Scientist: The target is a DUF2383 domain-containing protein from Planctomycetota.

Target sequence: MTDGATNNKPPLTHVVTNLIRRLGRSLAVYAMQARPWVPYRREELWELLEEIASQHREWAERLGEEITAAGQMIELGPFPSSYTRFHDVSVDFLAIRILDDLRELRSLAEEAERLPGIKPELAAVLTRIRSGLSDQASNLEKALMQAKILTPRTSDSD

Starting binder: MNVEEIEELIAKAYTLIAKISGEIPEEDAEEFEGYNQELVKIRKNIDKESPEKVLEILEKVEKTMKRLGIKNEEFEKRLEKLKRKARELIREN

In silico complex, binder last:
């Protein structure tokens, strides 16, 4: 009946810990520490990215509080090594890449909130984070279109 | 094909072009902004032809710099480095 030797489904804690690390070490958070090239006309875009990064750190903390015993912490680890390929790049390009990261993070949150056996309190936090990531992606995409960094496609879908 | 290296090439090309655009009169900058729009499109659908498309854009950037009389040793050095990287990636296909 039970086949533990062939069960490779990740446990809920593993999935949520991965999301915590992906939020706390997101590309938006990396951008704040790397301080990309930000021309004067991009101050509003930069402020939006700062807000996104701040929210990612807050969400990572909030999720950590939900899944750890009192006095325990989740170690975030290093940023993905692939981020170092984008040192010394414009904020415009980083924002485009951050938009992709937001969509990936949203998908991870969706996966986590649908796991069987999830407690209602954790599910509510995950739903709020997923919804917040959707709003961040929409707001960032709108800002990129208004700045003419992104252009309409023929299908005009994302 | 190494998608990460191609994306890095695009990011650096975009950044160079944005810096050039920011140091020249706005009327001349529009042409460079157009090249960056092409890079955004290439980035959305990276494939085996992408490095050649980036090289073509970099060659247009070089021609436009010469036509407009833009002389900046740092920009020229970075442009040549990016063209060499694009050619390397083309050969790896």
């Amino acid at each position: 009946m039970t086949d533990g030797a062939t069960n490779n489904k990740p446990p809920l804690t593993h999935v949520v810990t991965n999301l915590i690390r992906r939020l706390g070490r997101s590309l938006a958070v990396y951008a704040m520490q790397a301080r990309p090239w930000v021309p004067y006309r991009r101050e509003e875009l930069w402020e939006l990215l700062e807000e996104i990064a701040s929210q990612h750190r807050e969400w990572a903390e909030r999720l950590g509080e939900e899944i750890t015993a009192a006095g325990q912490m989740i170690e975030l680890g290093p940023f993905p090594s692939s981020y170092t390929r984008f040192h010394d790049v414009s904020v415009d390009f980083l924002a485009i890449r951050i938009l992709d990261d937001l969509r990936e993070l949203r998908s991870l949150a969706e996966e986590a909130e649908r796991l069987p056996g999830i407690k209602p309190e954790l599910a509510a936090v995950l739903t709020r984070i997923r919804s917040g990531l959707s709003d961040q992606a929409s707001n960032l995409e709108k800002a990129l279109m208004q700045a003419k960094i992104l252009t309409p496609r023929t299908s005009d879908s994302d | 094909m190494n998608v990460e290296e191609i994306e890095e090439l695009i990011a650096k090309a975009y950044t160079l072009i944005a810096k050039i655009s920011g140091e020249i009169p706005e009327e001349d900058a529009e042409e460079f902004e157009g090249y960056n729009q092409e890079l955004v499109k290439i980035r959305k659908n990276i494939d085996k032809e992408s490095p050649e498309k980036v090289l073509e854009i970099l060659e247009k950037v070089e021609k436009t710099m010469k036509r407009l009389g833009i002389k900046n040793e740092e920009f020229e050095k970075r442009l040549e480095k990016l063209k060499r990287k694009a050619r390397e990636l083309i050969r790896e296909n």

Every structure here is computed, and every change in binding is judged by a structure prediction model's score for the interface, never by a lab measurement. The first round makes one edit, Arg78Phe, in the binder's fourth helix. How does it compare with the incumbent, which at this point is the starting design?

Colleague: It scores below the incumbent, so the starting design stays. Neither the old arginine nor the new phenylalanine has a steady contact with the target. Binder Tyr14 even gains a hydrogen bond to target Asp92, so the contacts don't explain the drop.

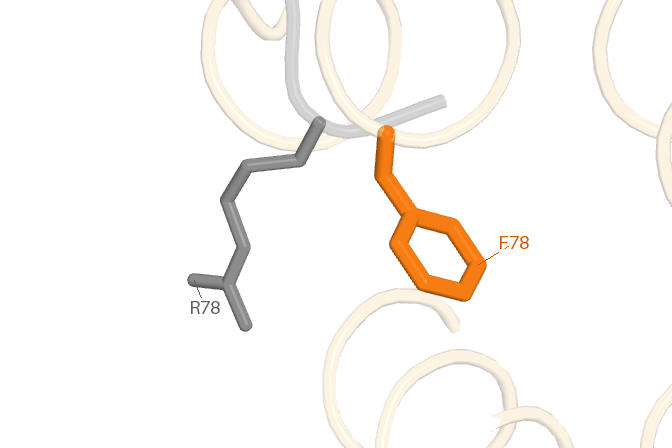
Close-up of Arg78Phe, with the old side chain in gray and the new one in orange; no target residue is close enough to be drawn. Each close-up shows one of several predicted models, with close polar atoms joined by dashes; a bond that most other predictions lack is treated as absent in the text.

Scientist: The next round goes to helix 1 with two edits together, Ala11Phe and Thr15Glu. What do they do?

Colleague: The pair is predicted to be strongly deleterious, and the incumbent stands. Ala11 rests on the target's Phe93, while Thr15 packs against Val89 and Ser90 and hydrogen-bonds to the backbone of Ser90. With both replaced, the model no longer places the binder reliably. Phenylalanine is far larger than alanine and may simply not fit, but the round can't separate that from the effect of the new charge at 15.

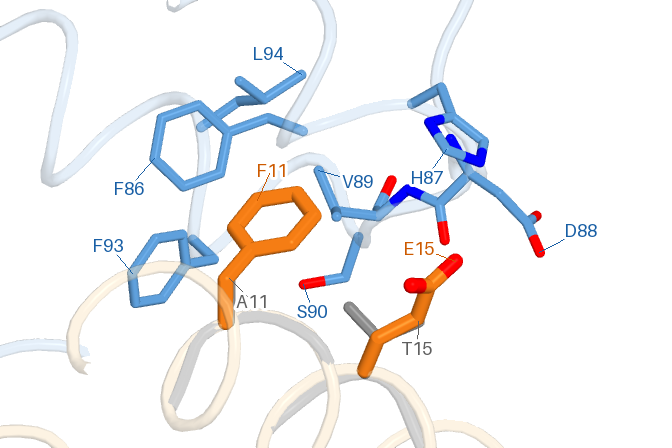
Close-up of Ala11Phe and Thr15Glu, with target residues Phe86, His87, Asp88, Val89, Ser90, Phe93 and Leu94.

Scientist: Now a single edit on helix 1, Glu7Gln. The size hardly changes, but the charge goes. Does that matter?

Colleague: By the score, it matters a great deal: the variant is far inferior, and the incumbent is kept. Glu7 packs on the target's Phe86 and forms a salt bridge with Arg97. Glutamine is nearly the same size but neutral, so it can't make that salt bridge, which probably accounts for much of the loss. No dependable pose is left in which to look for new contacts.

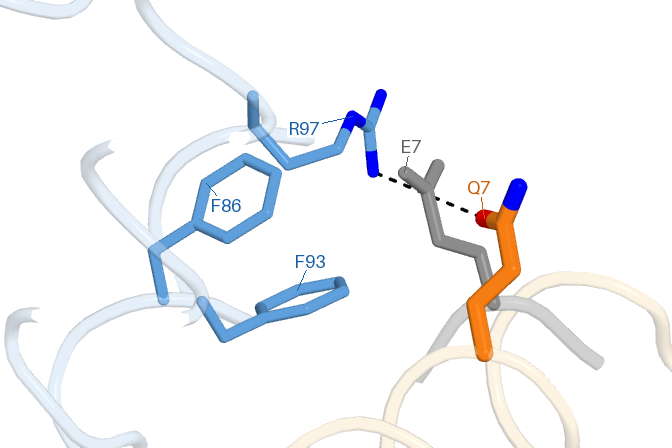
Close-up of Glu7Gln, with target residues Phe86, Phe93 and Arg97.

Scientist: Suppose the charge stays but the side chain is shorter: Glu7Asp, made together with Lys12Ser.

Colleague: This is expected to reduce affinity sharply, and the incumbent is unchanged. Lys12 has no steady contact with the target in the starting design, whereas Glu7 has the packing and the salt bridge just described. Aspartate's shorter reach may be the problem, but the two edits arrive together and the predicted pose is unreliable, so neither can be singled out.

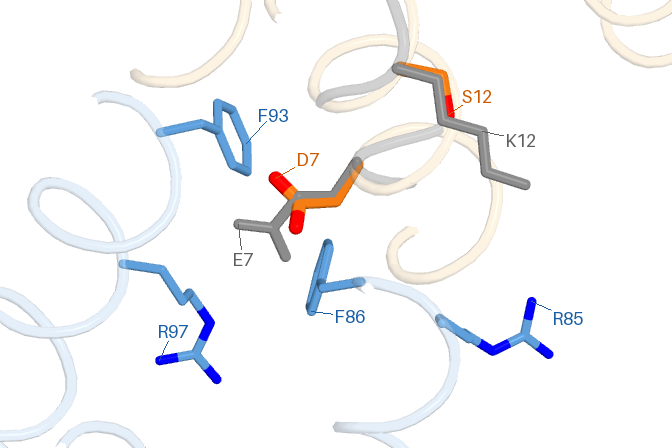
Close-up of Glu7Asp and Lys12Ser, with target residues Arg85, Phe86, Phe93 and Arg97.

Scientist: The next round combines Glu7Gln with Ala18Ser, further along the same helix.

Colleague: It scores far below the incumbent, which remains in place. Ala18 makes only slight contact with the target's Trp37. Since Glu7Gln does about as badly alone, the missing charge at 7 is probably enough to explain this result, and it says little about serine at 18.

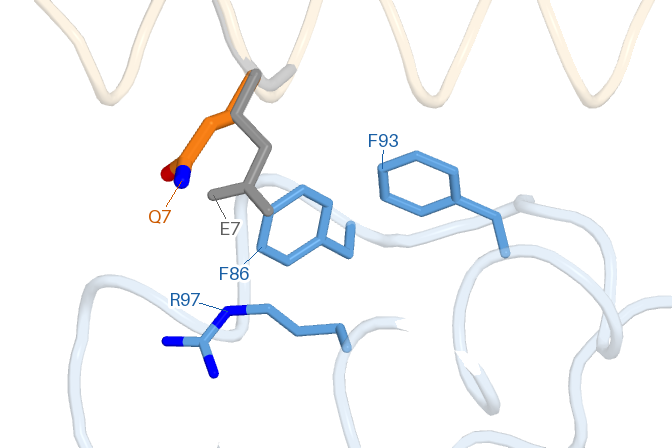
Close-up of Glu7Gln from the round that pairs it with Ala18Ser, with target residues Phe86, Phe93 and Arg97.

Scientist: Next is Tyr14Trp, one large aromatic for another. What becomes of it?

Colleague: It is far inferior by the score, and the incumbent holds. Tyr14 packs on the target's Asp92 and Phe93. Tryptophan is still aromatic but bulkier, and with it the model finds no trustworthy placement. The likeliest reading is that this spot has little room for the extra size.

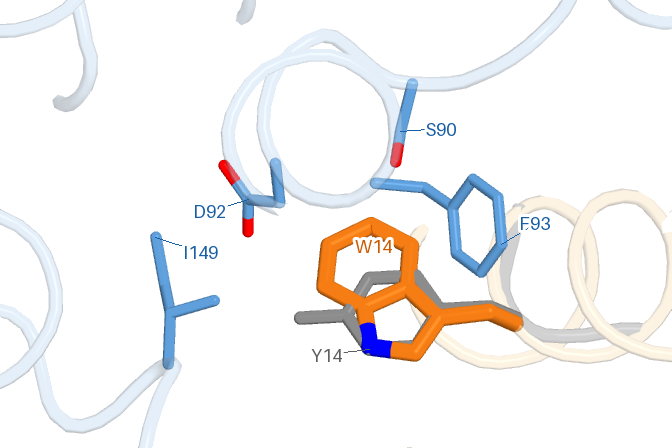
Close-up of Tyr14Trp, with target residues Ser90, Asp92, Phe93 and Ile149.

Scientist: The following round pairs Glu8Met with Lys12Gln, both on helix 1.

Colleague: Together they are predicted to be strongly deleterious, so nothing is carried forward. Glu8 lies against the target's Arg85, and methionine gives up the negative charge that suits a positive neighbor. That may be the cause, though Lys12Gln also removes a charge, and the uncertain pose doesn't tell them apart.

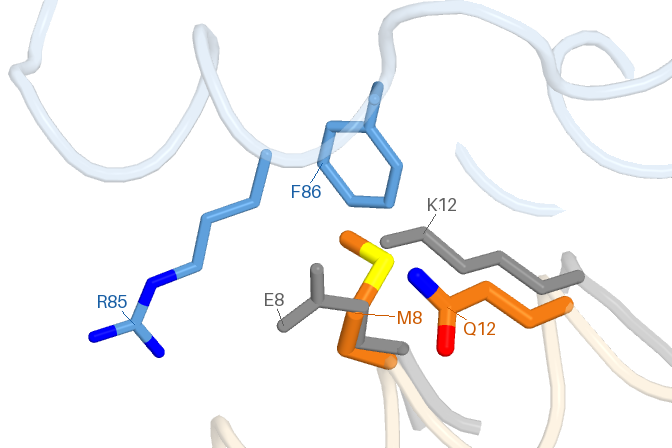
Close-up of Glu8Met and Lys12Gln, with target residues Arg85 and Phe86.

Scientist: Back to position 7, this time with an aromatic: Glu7Tyr, alone.

Colleague: The score falls far below the incumbent's, and the glutamate stays. Tyrosine could in principle stack on Phe86, but it is neutral and can't replace the salt bridge with Arg97. As with glutamine, losing the charge is the probable reason, and again the binder has no reliable pose.

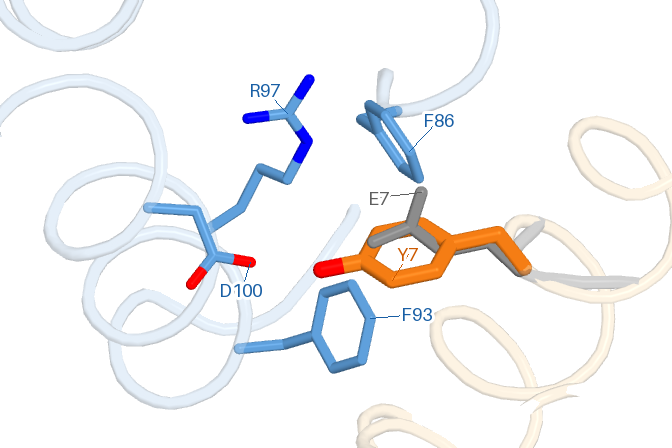
Close-up of Glu7Tyr, with target residues Phe86, Phe93, Arg97 and Asp100.

Scientist: Ala18Tyr comes next, on its own. A small residue becomes a large one near the target's Trp37.

Colleague: It scores below the incumbent, though it does not collapse, and the alanine is kept. The new tyrosine packs on Trp37, Pro39, Ser90 and Asp92, where alanine made only slight contact with Trp37. Elsewhere, binder Glu4 now packs on Arg85 and Tyr14 hydrogen-bonds to Asp92. More contact comes with a lower score, and the contacts don't say why.

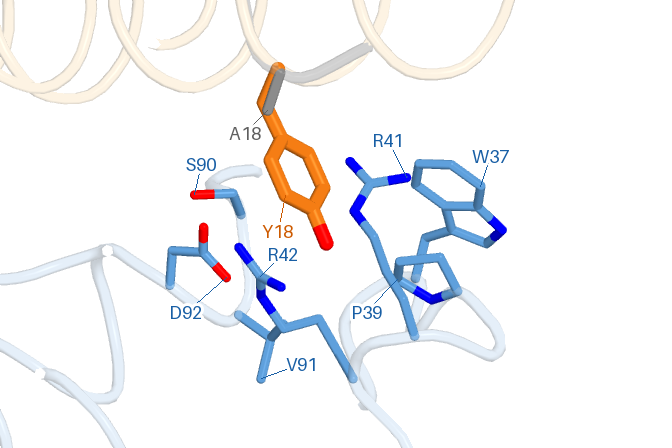
Close-up of Ala18Tyr, with target residues Trp37, Pro39, Arg41, Arg42, Ser90, Val91 and Asp92.

Scientist: Then Tyr14Ser, which strips the ring from position 14.

Colleague: It is expected to reduce affinity by a large margin, and the incumbent remains. Serine is small and has no aromatic surface to lay against Phe93, so the packing that tyrosine provides is probably what's missed. The model can't place this variant with any confidence.

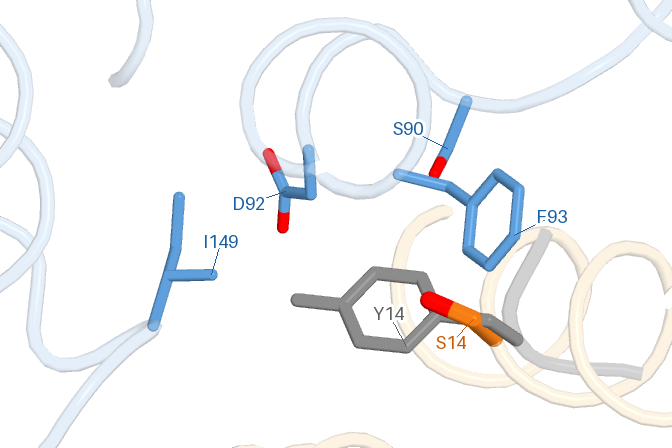
Close-up of Tyr14Ser, with target residues Ser90, Asp92, Phe93 and Ile149.

Scientist: The next round makes two positions on helix 1 greasy at once: Glu7Phe and Thr15Leu.

Colleague: The score is about level with the incumbent's, so the edits are not adopted. The binder, however, sits somewhere else on the target. Phe7 packs on Gly71, Gln72 and Met73, and Leu15 on Gly64 and Glu65. The original contacts with Phe86, Arg97, Val89 and Ser90 are gone. Two hydrophobic side chains may favor a different patch, so this near-tie says nothing about how either would do at the original site.

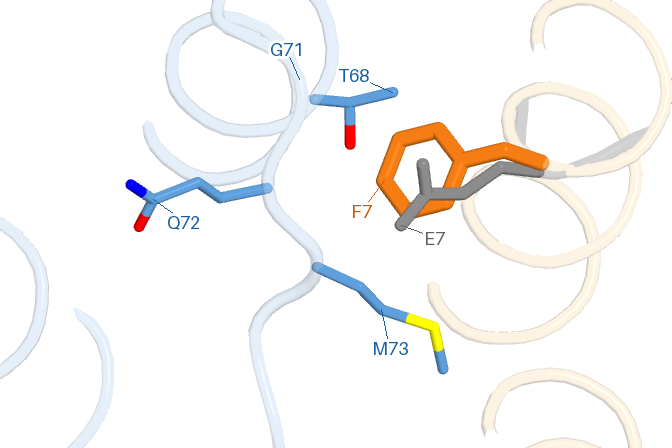
Close-up of Glu7Phe, with target residues Thr68, Gly71, Gln72 and Met73.

Scientist: Now Thr15Tyr with Ala18Met, two larger side chains on the same helix.

Colleague: Far inferior by the score, and the incumbent stands. Thr15 is compact and holds the backbone of Ser90 with a hydrogen bond, while Ala18 is small beside Trp37. Added bulk is a plausible culprit, but the round doesn't show which edit matters more, and the pose is not dependable.

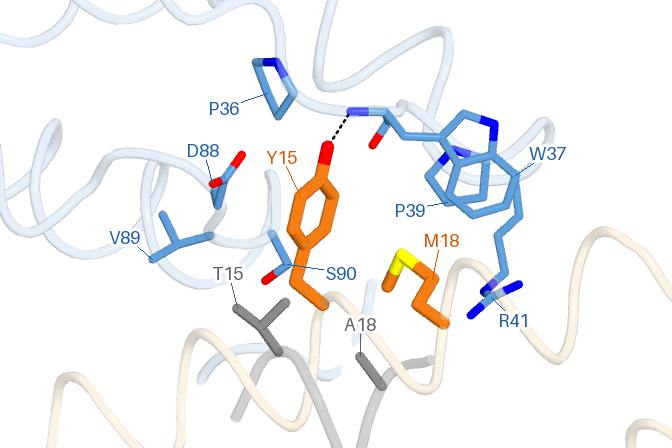
Close-up of Thr15Tyr and Ala18Met, with target residues Pro36, Trp37, Pro39, Arg41, Asp88, Val89 and Ser90.

Scientist: Over to helix 2, with Arg43Leu alone. The arginine has a salt bridge with the target's Asp100. What does giving it up do?

Colleague: This edit is predicted to be beneficial, and Arg43Leu becomes part of the new incumbent. The arginine packs on Phe93 and pairs with Asp100, but it also sits close to Arg97, which carries the same charge. Leucine gives up the salt bridge, keeps the packing on Phe93 and adds packing on Arg97. Removing that repulsion while keeping a hydrophobic contact probably outweighs the lost pairing.

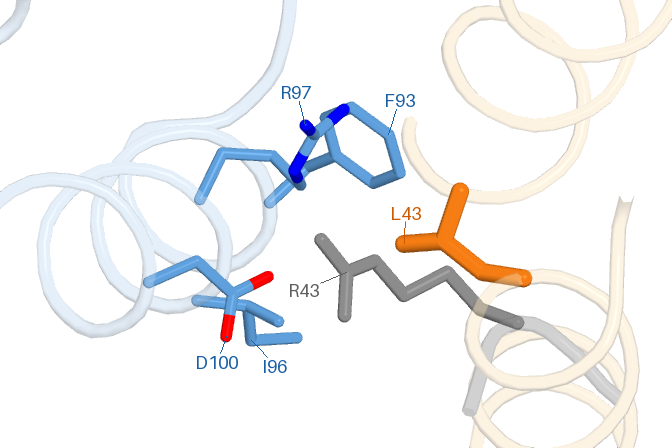
Close-up of Arg43Leu, with target residues Phe93, Ile96, Arg97 and Asp100.

Scientist: With Leu43 in place, the next edit is Glu8Asp, which shortens the acid facing Arg85.

Colleague: It is predicted to be roughly neutral, and the incumbent keeps Glu8. Asp8 makes only a faint contact with Arg85. Tyr14 gains a hydrogen bond to Asp92 but loses its packing on Ile96, and Glu7 no longer packs on Phe86. The charge is retained, which may be why so little changes overall.

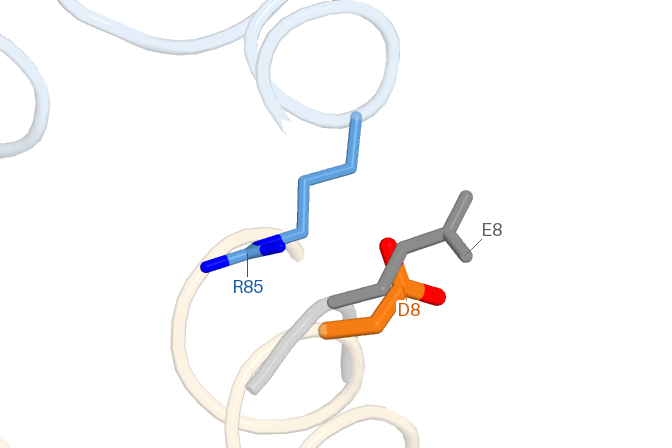
Close-up of Glu8Asp, with target residue Arg85.

Scientist: Gly22Asp is next, further along helix 1, where the glycine has no steady contact with the target.

Colleague: It scores above the incumbent and is carried forward alongside Leu43. Asp22 packs on the target's Trp37 and Arg41 and forms a salt bridge with Arg41. Leu43 loses its packing on Arg97 in this model, yet the score still rises. A negative side chain meeting a positive one is the natural explanation.

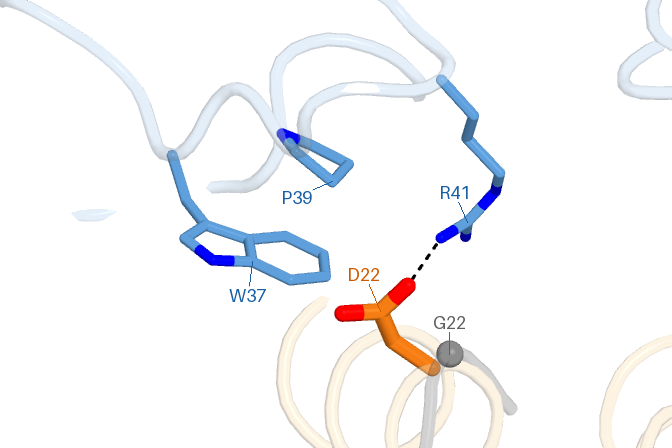
Close-up of Gly22Asp, with target residues Trp37, Pro39 and Arg41.

Scientist: The round after that joins Ala11Gly on helix 1 to Ser50Ala on helix 3. Any effect?

Colleague: The pair is superior by the score, and both edits enter the incumbent. Ala11 packs on Phe93, while Gly11 only grazes Val89 and Phe93. Position 50 has no steady target contact either way. Elsewhere, Lys12 gains a hydrogen bond to the backbone of His87, and Leu43 packs on Arg97 again. Those gains may help, but the round can't say which edit deserves the credit.

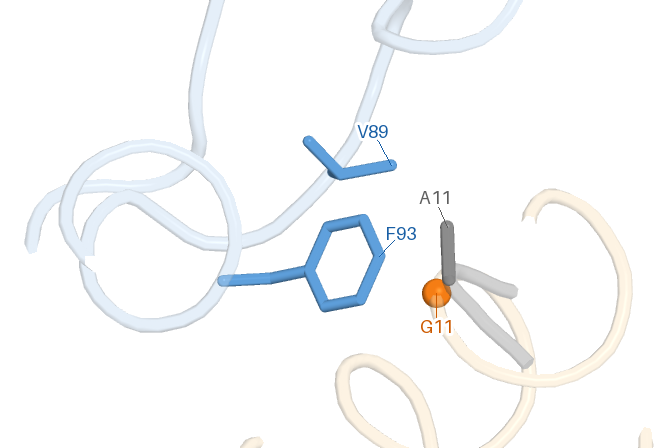
Close-up of Ala11Gly, with target residues Val89 and Phe93.

Scientist: Helix 2 again, with Val40Trp. The valine lightly touches Ile96, Ile149 and Leu150.

Colleague: It is expected to weaken binding severely, and Val40 remains. Trp40 does pack on Ile96, but Gln37 loses its hydrogen bond to the backbone of Lys148, and Lys44 loses its salt bridge with Asp100. The much larger ring probably disturbs its neighbors more than its own contact repays.

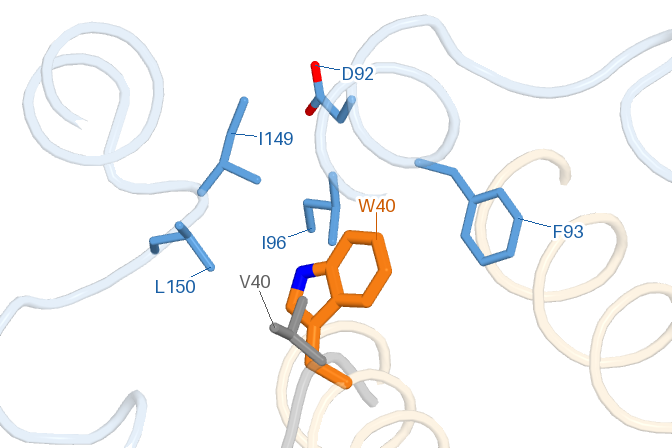
Close-up of Val40Trp, with target residues Asp92, Phe93, Ile96, Ile149 and Leu150.

Scientist: And Glu4Lys together with Glu7Asp, both on helix 1?

Colleague: The double edit scores below the incumbent, which stays as it was. Asp7 keeps the salt bridges that Glu7 now makes with Arg85 and Arg97, but loses the packing on Phe86. Lys4 puts a positive charge near Arg85, where Glu4 was negative. Either change could contribute, and they are not tested apart here.

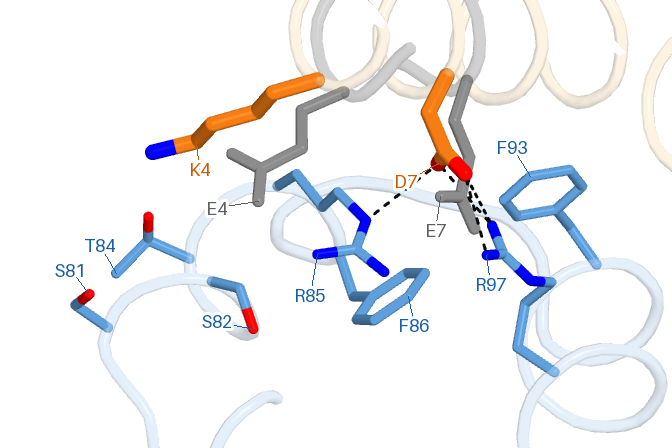
Close-up of Glu4Lys and Glu7Asp, with target residues Ser81, Ser82, Thr84, Arg85, Phe86, Phe93 and Arg97.

Scientist: Which design is the best overall, and what sets it apart from the start?

Colleague: It is the incumbent carrying Ala11Gly, Gly22Asp, Arg43Leu and Ser50Ala. It scores far above the starting design, and its predicted interface is confident.

Best design: MNVEEIEELIGKAYTLIAKISDEIPEEDAEEFEGYNQELVKILKNIDKEAPEKVLEILEKVEKTMKRLGIKNEEFEKRLEKLKRKARELIREN

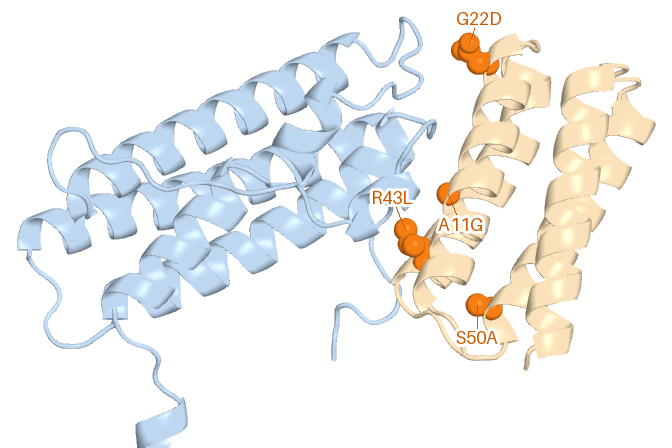
The whole complex, with the target in pale blue, the binder in pale orange, and the side chains that differ from the start as orange spheres.

Scientist: So what does this target want from a binder?

Colleague: The predictions favor negative charge on helix 1, facing the target's arginines. Position 7 is the most demanding: glutamate pairs with Arg85 and Arg97 and packs on Phe86. Glutamine and tyrosine each fail there alone, and aspartate does poorly in both rounds that include it, though always with a partner edit. Position 8 also suits an acid, with aspartate about as good as glutamate, and Asp22 reaches Arg41.

Position 14 wants tyrosine, since both a larger ring and a small polar residue score far lower. Thr15 holds the backbone of Ser90, and no replacement improves on it, though each is tried only with another edit. Near Phe93 and Trp37, small residues look safer at 11 and 18, though only Ala18Tyr is tested alone.

On helix 2, position 43 favors a hydrophobic side chain such as leucine over a positive one beside Arg97. Val40 should stay modest in size, so that Gln37 can hold the backbone of Lys148 and Ile149 and Lys44 can pair with Asp100.

What to avoid is neutralizing Glu7, crowding the helix surfaces that face the target, and placing positive charge beside its arginines without an acid such as Asp100 to pair with. More contact alone is no guarantee, as Ala18Tyr shows.